# An antibody Fv against a YHS domain-containing protein

Target, a YHS domain-containing protein: MAEPEFDGKCAFALSLGPASKAPAGKPQHSLEIDGKTYYFFGAVPKLLFRLIPGSRERADRRWAAR

Starting Fv: VH: EVQLVQSGAEVKKPGESLKISCQAFGYTFTEHFMEWIRQMPGQGLEWIGLIIPGESETNYNENFKGQATLSADKSSSTAYLQWSSLKASDTAMYFCARNSGRYGTRDLIKYWGQGTMVTVSS VL: DVVMTQTPLSLPVTPGEPASISCTSGQSLLNFFDFTYLHWYLQKPGQSPKLLIYKVSKRASGVPDRFSGSGSGTDFTLKISRVEAEDVGVYFCSQNESISATFGQGTKLEIK

Computed backbone of the complex, before any changes:
């Protein structure tokens, strides 16, 4: 099982704000992109991450800046 | 070689329903969002909604909730738009379009079908 | 919905001369390092819209370099350095930063 990105923090929350305020994601709410696994706090954050373009890129940038 | 092939033109009366199809070629149907846009007479474009074909998850323009229904058949790689109780103001060219985003994430509306002209007149 | 407003709506141009189309969004679009979701489409007569410029300034495959895009925030511009007869059609700007994508009214480019 692949280790989740962002130490398992909710990827959608990280796309909106700093890593220090992102809650833990849950393994049952996950998405695999390009061999990487992302966790989400729930079904709604996961859906929004998929529908709002650039969410992955914003999360990556905020993680790198932490 | 992404290609989207839509069903043929339709002439309808007010109150009738519509079902148009969009068959996808040249990519893995379930890996990309399918979006629907209509073009009104006088060139206006309106986003109708999208479907995630692998999960049949849909999202609609608020203006069309209760009228538009999006669906997909994975086995035939075909998306459908249904429209209930047509009005003359629903006369438009209806397009399906594939989103460029991979792995069920949205990026931009890139590849358009040829359009299906729907004329609603009494 | 984010309202997209184009000017001009009609653009007659002499072949060989430059053209410019303005697109204004009703709210500021996020500037995220070449990921501002503002795009331009060209719909040639009798055809479906085709992607011309994406994410403000990136040319789609096969688009000549006489087409360029620029802008940020609320104000975006498409430029054609030298208009050719094949450039005739309707140009649409679009945003899909929000879940509901929205489009400008279109600019009809014609050869005069």
């Amino acid at each position: 099982m692949a280790e989740p990105e962002f130490d398992g923090k909710c990827a959608f929350a990280l796309s909106l704000g700093p890593a220090s305020k992102a809650p833990a994601g849950k393994p049952q709410h996950s998405l695999e992109i390009d061999g990487k696994t992302y966790y989400f706090f729930g079904a709604v954050p996961k859906l929004l991450f998929r529908l709002i373009p650039g969410s992955r890129e914003r999360a990556d940038r905020r993680w790198a800046a932490r | 070689e992404v290609q989207l092939v839509q069903s043929g033109a339709e002439v309808k009366k007010p109150g009738e329903s519509l079902k148009i199809s969009c068959q996808a070629f040249g990519y893995t149907f379930t890996e990309h969002f399918m979006e629907w846009i209509r073009q009104m007479p006088g060139q206006g474009l309106e986003w109708i909604g999208l479907i995630i074909p692998g999960e049949s998850e849909t999202n609609y323009n608020e203006n069309f909730k209760g009228q538009a229904t999006l669906s997909a058949d994975k086995s035939s790689s075909t998306a459908y738009l249904q429209w209930s109780s047509l009005k003359a103001s629903d006369t438009a060219m209806y397009f399906c379009a594939r989103n460029s985003g991979r792995y069920g994430t949205r990026d931009l509306i890139k590849y358009w079908g040829q359009g299906t002209m729907v004329t609603v007149s009494s | 919905d984010v309202v997209m407003t184009q000017t001009p709506l009609s653009l007659p141009v002499t072949p060989g001369e430059p053209a410019s189309i303005s697109c204004t969004s009703g709210q500021s679009l996020l500037n995220f390092f070449d990921f501002t979701y503002l795009h331009w489409y060209l719909q040639k007569p009798g055809q479906s819209p085709k992607l011309l410029i994406y994410k403000v300034s990136k040319r789609a495959s096969g688009v000549p370099d006489r087409f360029s895009g620029s802008g940020s925030g609320t104000d975006f511009t498409l430029k054609i350095s030298r208009v050719e007869a094949e450039d005739v059609g309707v140009y649409f700007c679009s945003q899909n930063e929000s879940i509901s994508a929205t489009f400008g009214q279109g600019t009809k480019l014609e050869i005069k």

The site runs from a target helix bearing Leu47, Arg50 and Leu51, through a loop at Pro53 and Gly54, to a helix bearing Glu57, Arg58 and Arg61. VH meets the first helix and nearby Ile33 and Asp34, while VL mainly covers the loop and second helix.

Binder residues are marked VH or VL, and unmarked residues are the target's. Numbering is sequential along each chain. All structures and binding outcomes here come from computation, not measurement.

## Around Leu51

Design 1 makes VH F33S/Y103I and VL F32Y/I99R, and computed binding goes far down from that of the parent, meaning the best design so far. No reliable pose emerges. In the parent, VH Phe33 and VL Ile99 both rest against Leu51, so serine and arginine may be poor company for that leucine.

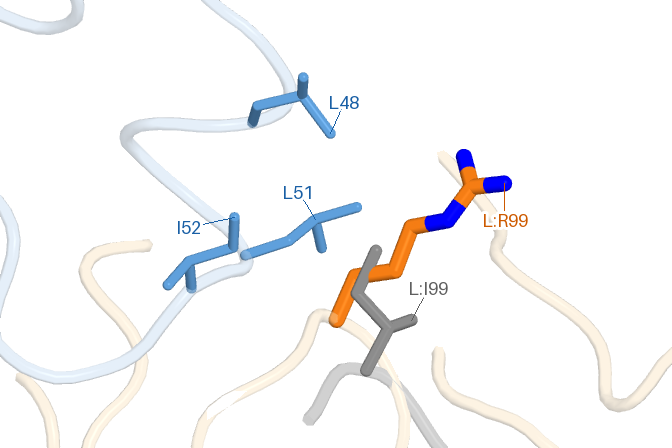
VL I99R beside Leu48, Leu51 and Ile52, with the old side chain gray, the new one orange and target residues blue. Throughout, dashed lines are the polar contacts of just the one model drawn; the description keeps to bonds found in a majority of the models.

With VL N31D/I99T, design 2 sends computed binding up and becomes the parent. VL Thr99 keeps Leu51 and adds Ile52, while VL position 31 has no lasting contact before or after. The smaller threonine may fit this spot better, though the edits are not tested separately.

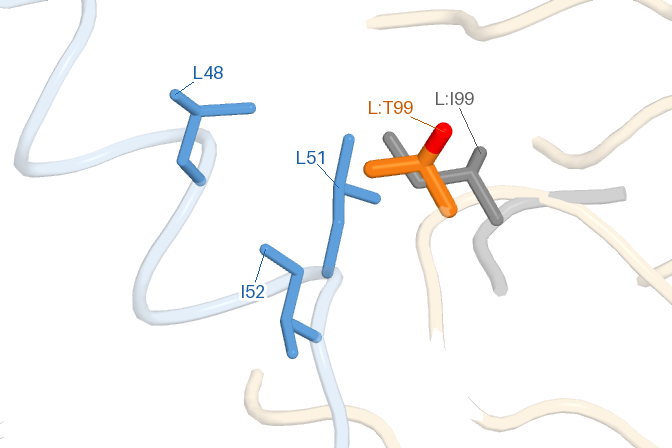
VL I99T beside Leu48, Leu51 and Ile52.

Design 3 tries VH F33M/D107L and VL F33R/N96S, and computed binding goes down. VH Met33 still covers Arg50 and Leu51. VL Phe33, however, lies against Arg58 and Arg61 in the parent, and its replacement puts a positive charge near Arg61. Repulsion plausibly outweighs a new salt bridge from VL Asp34 to that arginine.

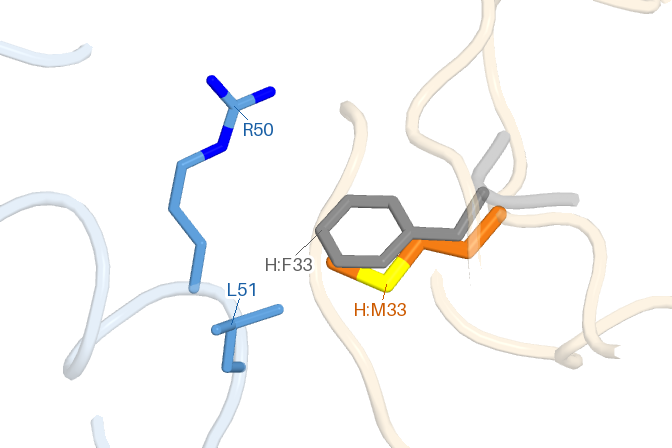
VH F33M beside Arg50 and Leu51.

For design 4, VH F33I/G104D/T105Y with VL F33W, computed binding drops steeply. The edits alter rings that cover Arg50, Leu51, Arg58 and Arg61, and a glycine whose backbone hydrogen-bonds to Arg50. Crowding is possible, but there is no dependable pose to confirm it.

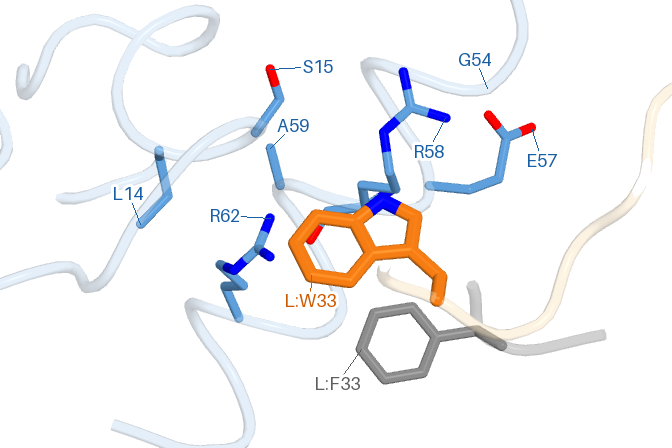
VL F33W laid onto the parent's pose, among target residues including Glu57, Arg58 and Arg62.

Design 5 carries VL E97D/T99I, and computed binding goes down. The restored VL Ile99 touches Leu51 and Ile52 just as threonine does. The shorter VL Asp97 loses faint contact with Ile52 and Pro53, and VL Phe32 leaves Arg58. A preference for threonine fits this result, but either edit could be responsible.

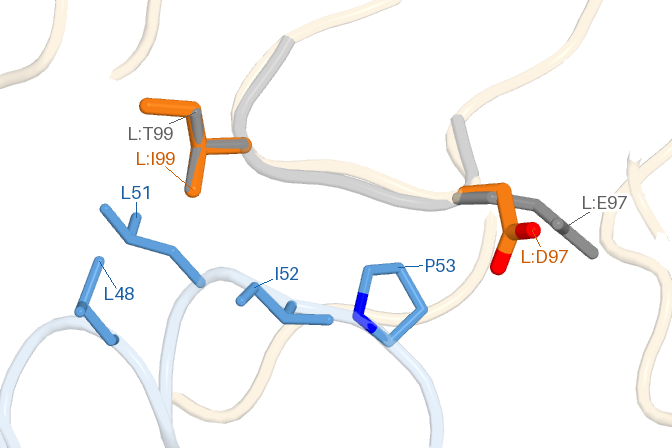
VL E97D/T99I beside Leu48, Leu51, Ile52 and Pro53.

## Asp34 and the first helix

VH Y103R/D107S, design 6, takes computed binding down. The parent's VH Tyr103 lies against Ile33 and Asp34 and hydrogen-bonds to the latter. Arginine might seem a natural partner for Asp34, yet it only grazes Glu32. Opposite charges need suitable geometry to pair.

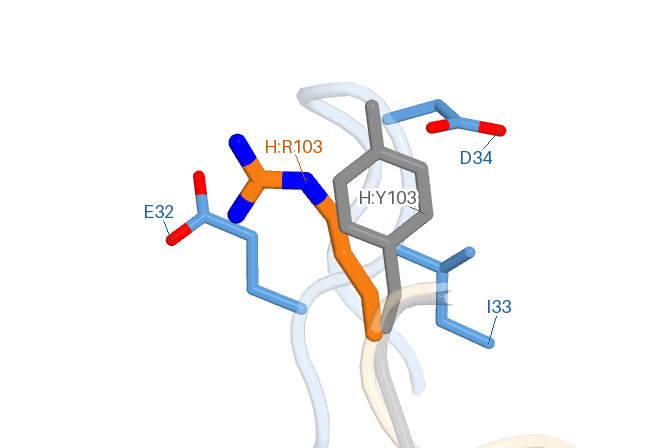
VH Y103R beside Glu32, Ile33 and Asp34.

Design 7 makes VH F33V/L50F, and computed binding goes far down. VH Val33 loses Arg50 and scarcely reaches Leu51, while VH Phe50 keeps the contact with Leu51. The hydrogen bond from VH Gly104 to Arg50 also disappears. Apparently a ring added nearby cannot replace the one removed.

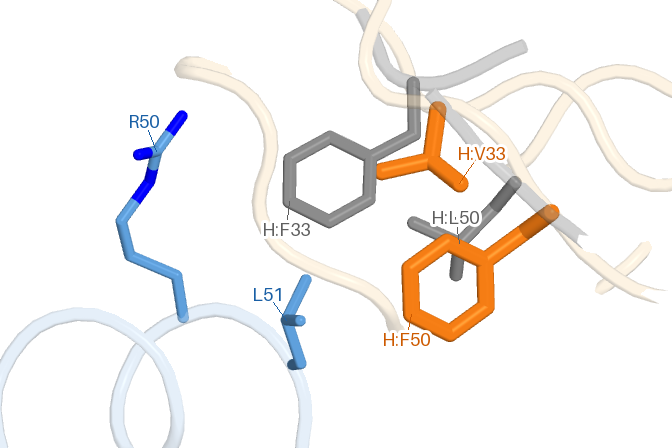
VH F33V/L50F beside Arg50 and Leu51.

## The Pro53 loop and second helix

In design 8, VL Y37L/S98N, computed binding falls. VL Tyr37 sits against Pro53 and Gly54 and hydrogen-bonds to the Gly54 backbone. Leucine, lacking a hydroxyl, keeps only Pro53. Since VL position 98 stays marginal, losing the tyrosine is the likelier cause.

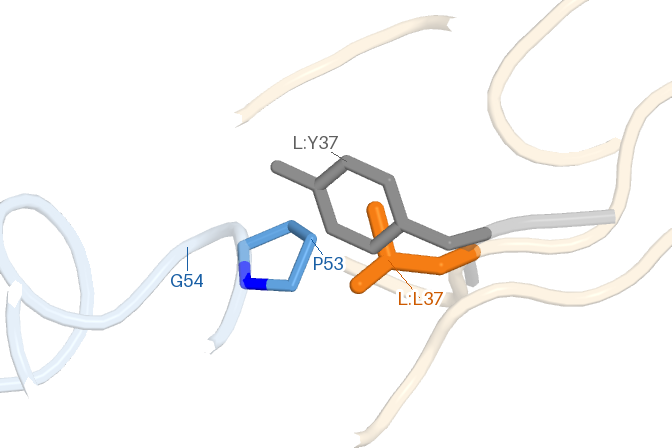
VL Y37L beside Pro53 and Gly54.

Design 9 combines VH E57A with VL L30V/F35N/S98G, and computed binding goes down. VL Asn35 trades the ring's packing against Glu57 and Arg61 for a hydrogen bond to Glu57, perhaps a poor exchange where water competes. VH Ala57 also gives up a light touch on Leu47.

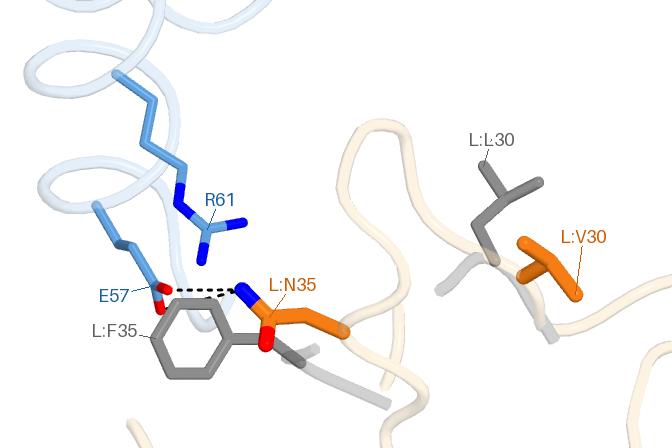
VL L30V/F35N with Glu57 and Arg61.

## The CDR3 loops and Arg50

With VH F33Y/G104R/R106N and VL Y37S in design 10, computed binding goes down sharply. In the parent, these positions hold Arg50, Leu51, Pro53 and Gly54 through packing and hydrogen bonds. The new pose is too uncertain to show which loss matters.

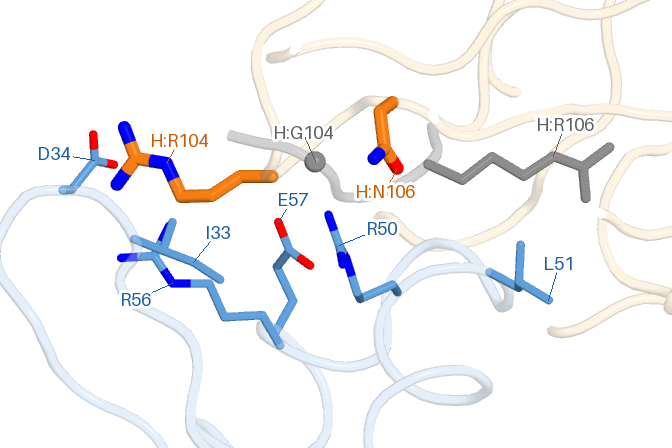
VH G104R/R106N laid onto the parent's pose, near target residues including Asp34, Arg50 and Leu51.

Design 11 introduces VH T105I/R106K and VL F33L/N96D, and computed binding goes far down. VH Lys106 preserves arginine's backbone hydrogen bond with Arg50, VH Ile105 settles against Ile33, and VL Leu33 loses packing against Arg61. These modest shifts do not explain so large a fall.

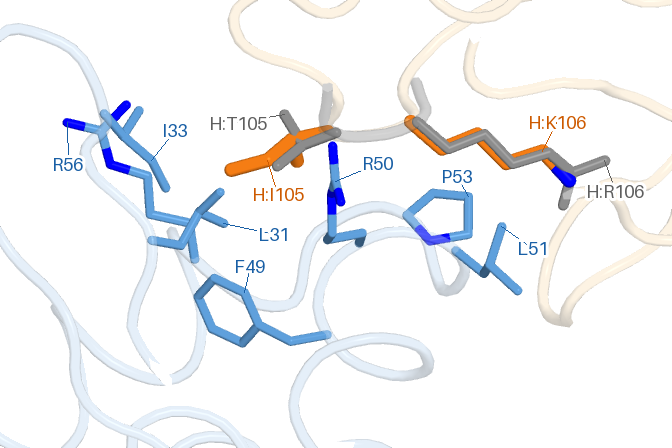
VH T105I/R106K among target residues including Ile33, Arg50, Leu51 and Pro53.

Design 12, VH D107E with VL S98K, leaves computed binding about level. Both positions only skim the target around Pro53, before and after, which may be why longer side chains are tolerated. The parent stays.

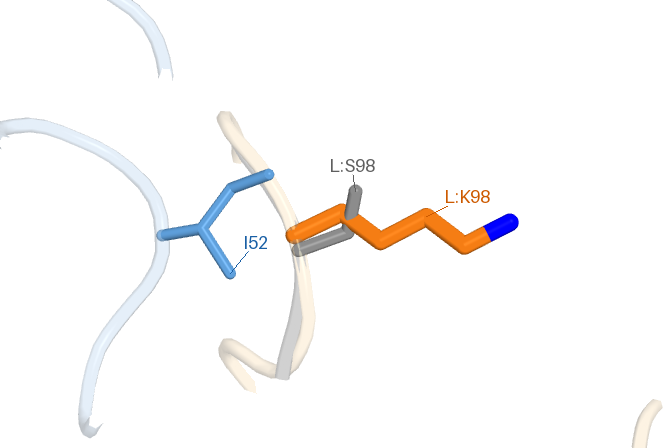
VL S98K beside Ile52.

Design 13 pairs VH G104L with VL E97D, and computed binding drops a long way. VH Leu104 keeps the backbone hydrogen bond to Arg50 and even adds packing, so the contacts offer no explanation. Glycine may permit a loop shape that leucine strains, although VL E97D, shared with design 5, could contribute.

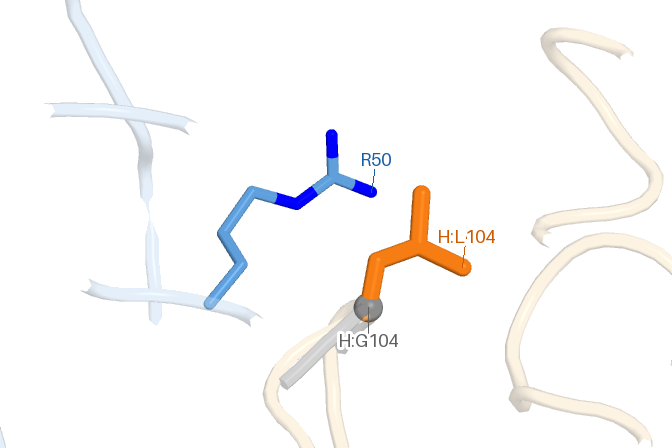
VH G104L beside Arg50.

For design 14, the edits are VH F33W/R106T and VL F32D/E97V, and computed binding goes far down. The complex cannot be placed reliably. Both VH edits replace partners of Arg50 and Leu51, where bulky tryptophan or branched threonine may fit badly.

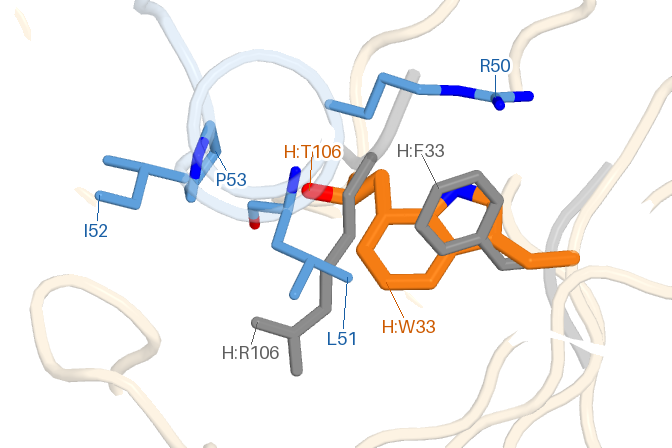
VH F33W/R106T laid onto the parent's pose, beside Arg50, Leu51, Ile52 and Pro53.

## The charged rim

Design 15 makes VH G54D/Y103G/D107I and VL F32D, and computed binding is essentially unchanged. VH Asp54 forms a salt bridge with Arg50 where glycine has no steady contact, and VL Asp32 swaps packing against Arg58 for a bridge to Arg62. VH Gly103 gives up Ile33 and Asp34. Gains and losses may cancel, and the parent stays.

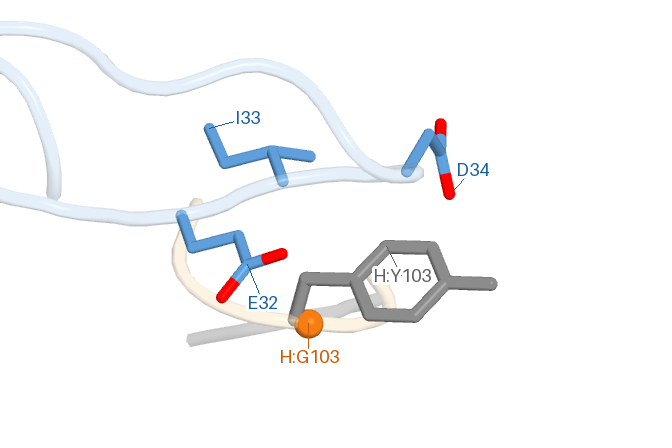
VH Y103G beside Glu32, Ile33 and Asp34.

Design 16 joins VH G54D/Y103G to VL E97K/S98G, and computed binding goes up, making it the parent. VH Asp54 again bridges to Arg50, VH Glu55 gains a bridge to Lys46, and VH Gly103 merely brushes Glu32 and Ile33. Acidic side chains plausibly suit this basic helix. Yet design 15 shares both VH edits, so the accompanying edits seem to matter, even though VL positions 97 and 98 keep the same faint contacts.

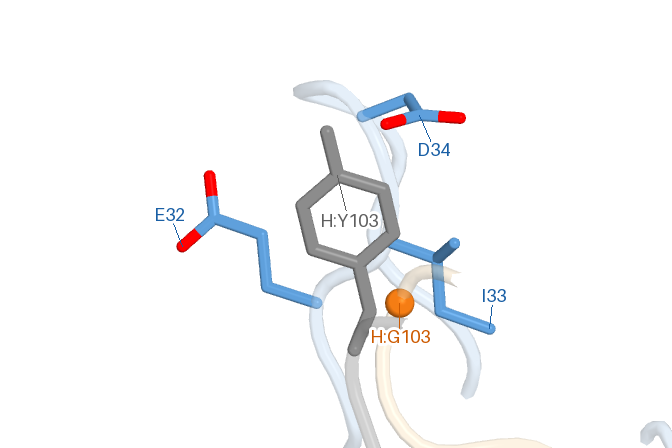
VH Y103G in design 16, with Glu32, Ile33 and Asp34.

With VH K110D and VL D34G, design 17 holds computed binding about steady. Neither position keeps contact with the target before or after, which probably explains the indifference to charge. These edits are not carried forward.

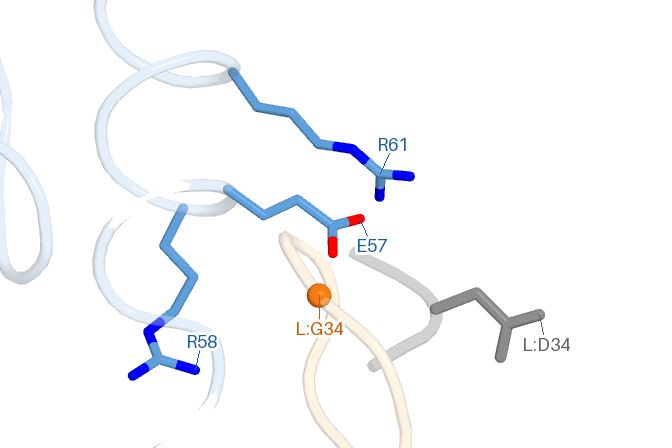
VL D34G near Glu57, Arg58 and Arg61, with the parent laid onto the new pose.

## The whole interface

Design 16 is the best overall, with computed binding up from the start. It carries VH G54D/Y103G and VL N31D/E97K/S98G/I99T. Its modelled interface also shows salt bridges from VL Asp31 to Arg58 and from VH Arg102 to Asp34.

Final Fv: VH: EVQLVQSGAEVKKPGESLKISCQAFGYTFTEHFMEWIRQMPGQGLEWIGLIIPDESETNYNENFKGQATLSADKSSSTAYLQWSSLKASDTAMYFCARNSGRGGTRDLIKYWGQGTMVTVSS VL: DVVMTQTPLSLPVTPGEPASISCTSGQSLLDFFDFTYLHWYLQKPGQSPKLLIYKVSKRASGVPDRFSGSGSGTDFTLKISRVEAEDVGVYFCSQNKGTSATFGQGTKLEIK

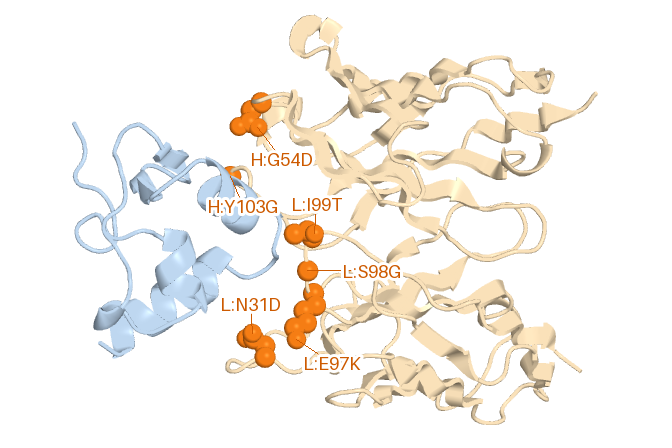
The final complex, with the target pale blue, the binder pale orange and side chains that differ from the start as orange spheres.

The predictions favor a binder centred on Arg50 and Leu51. VH Phe33 covers both, VH Gly104 and VH Arg106 hold Arg50 through their backbones, and the modestly sized VH Leu50 and VL Thr99 flank Leu51. Further along, they favor the ring and hydroxyl of VL Tyr37 at Pro53 and Gly54, and the aromatic faces of VL Phe33 and VL Phe35 against the second helix. Acidic residues at VH 54, VH 55 and VL 31 complement the target's positive charges.

Because every design changes several residues, these preferences remain inferences. The predictions argue against replacing VH Phe33 or VH Arg106, adding a side chain at VH Gly104, stripping the rings from VL 33, 35 or 37, or placing positive charge beside Arg61. They leave more freedom at VH 107, VH 110, VL 34 and VL 98, where contact is faint or absent.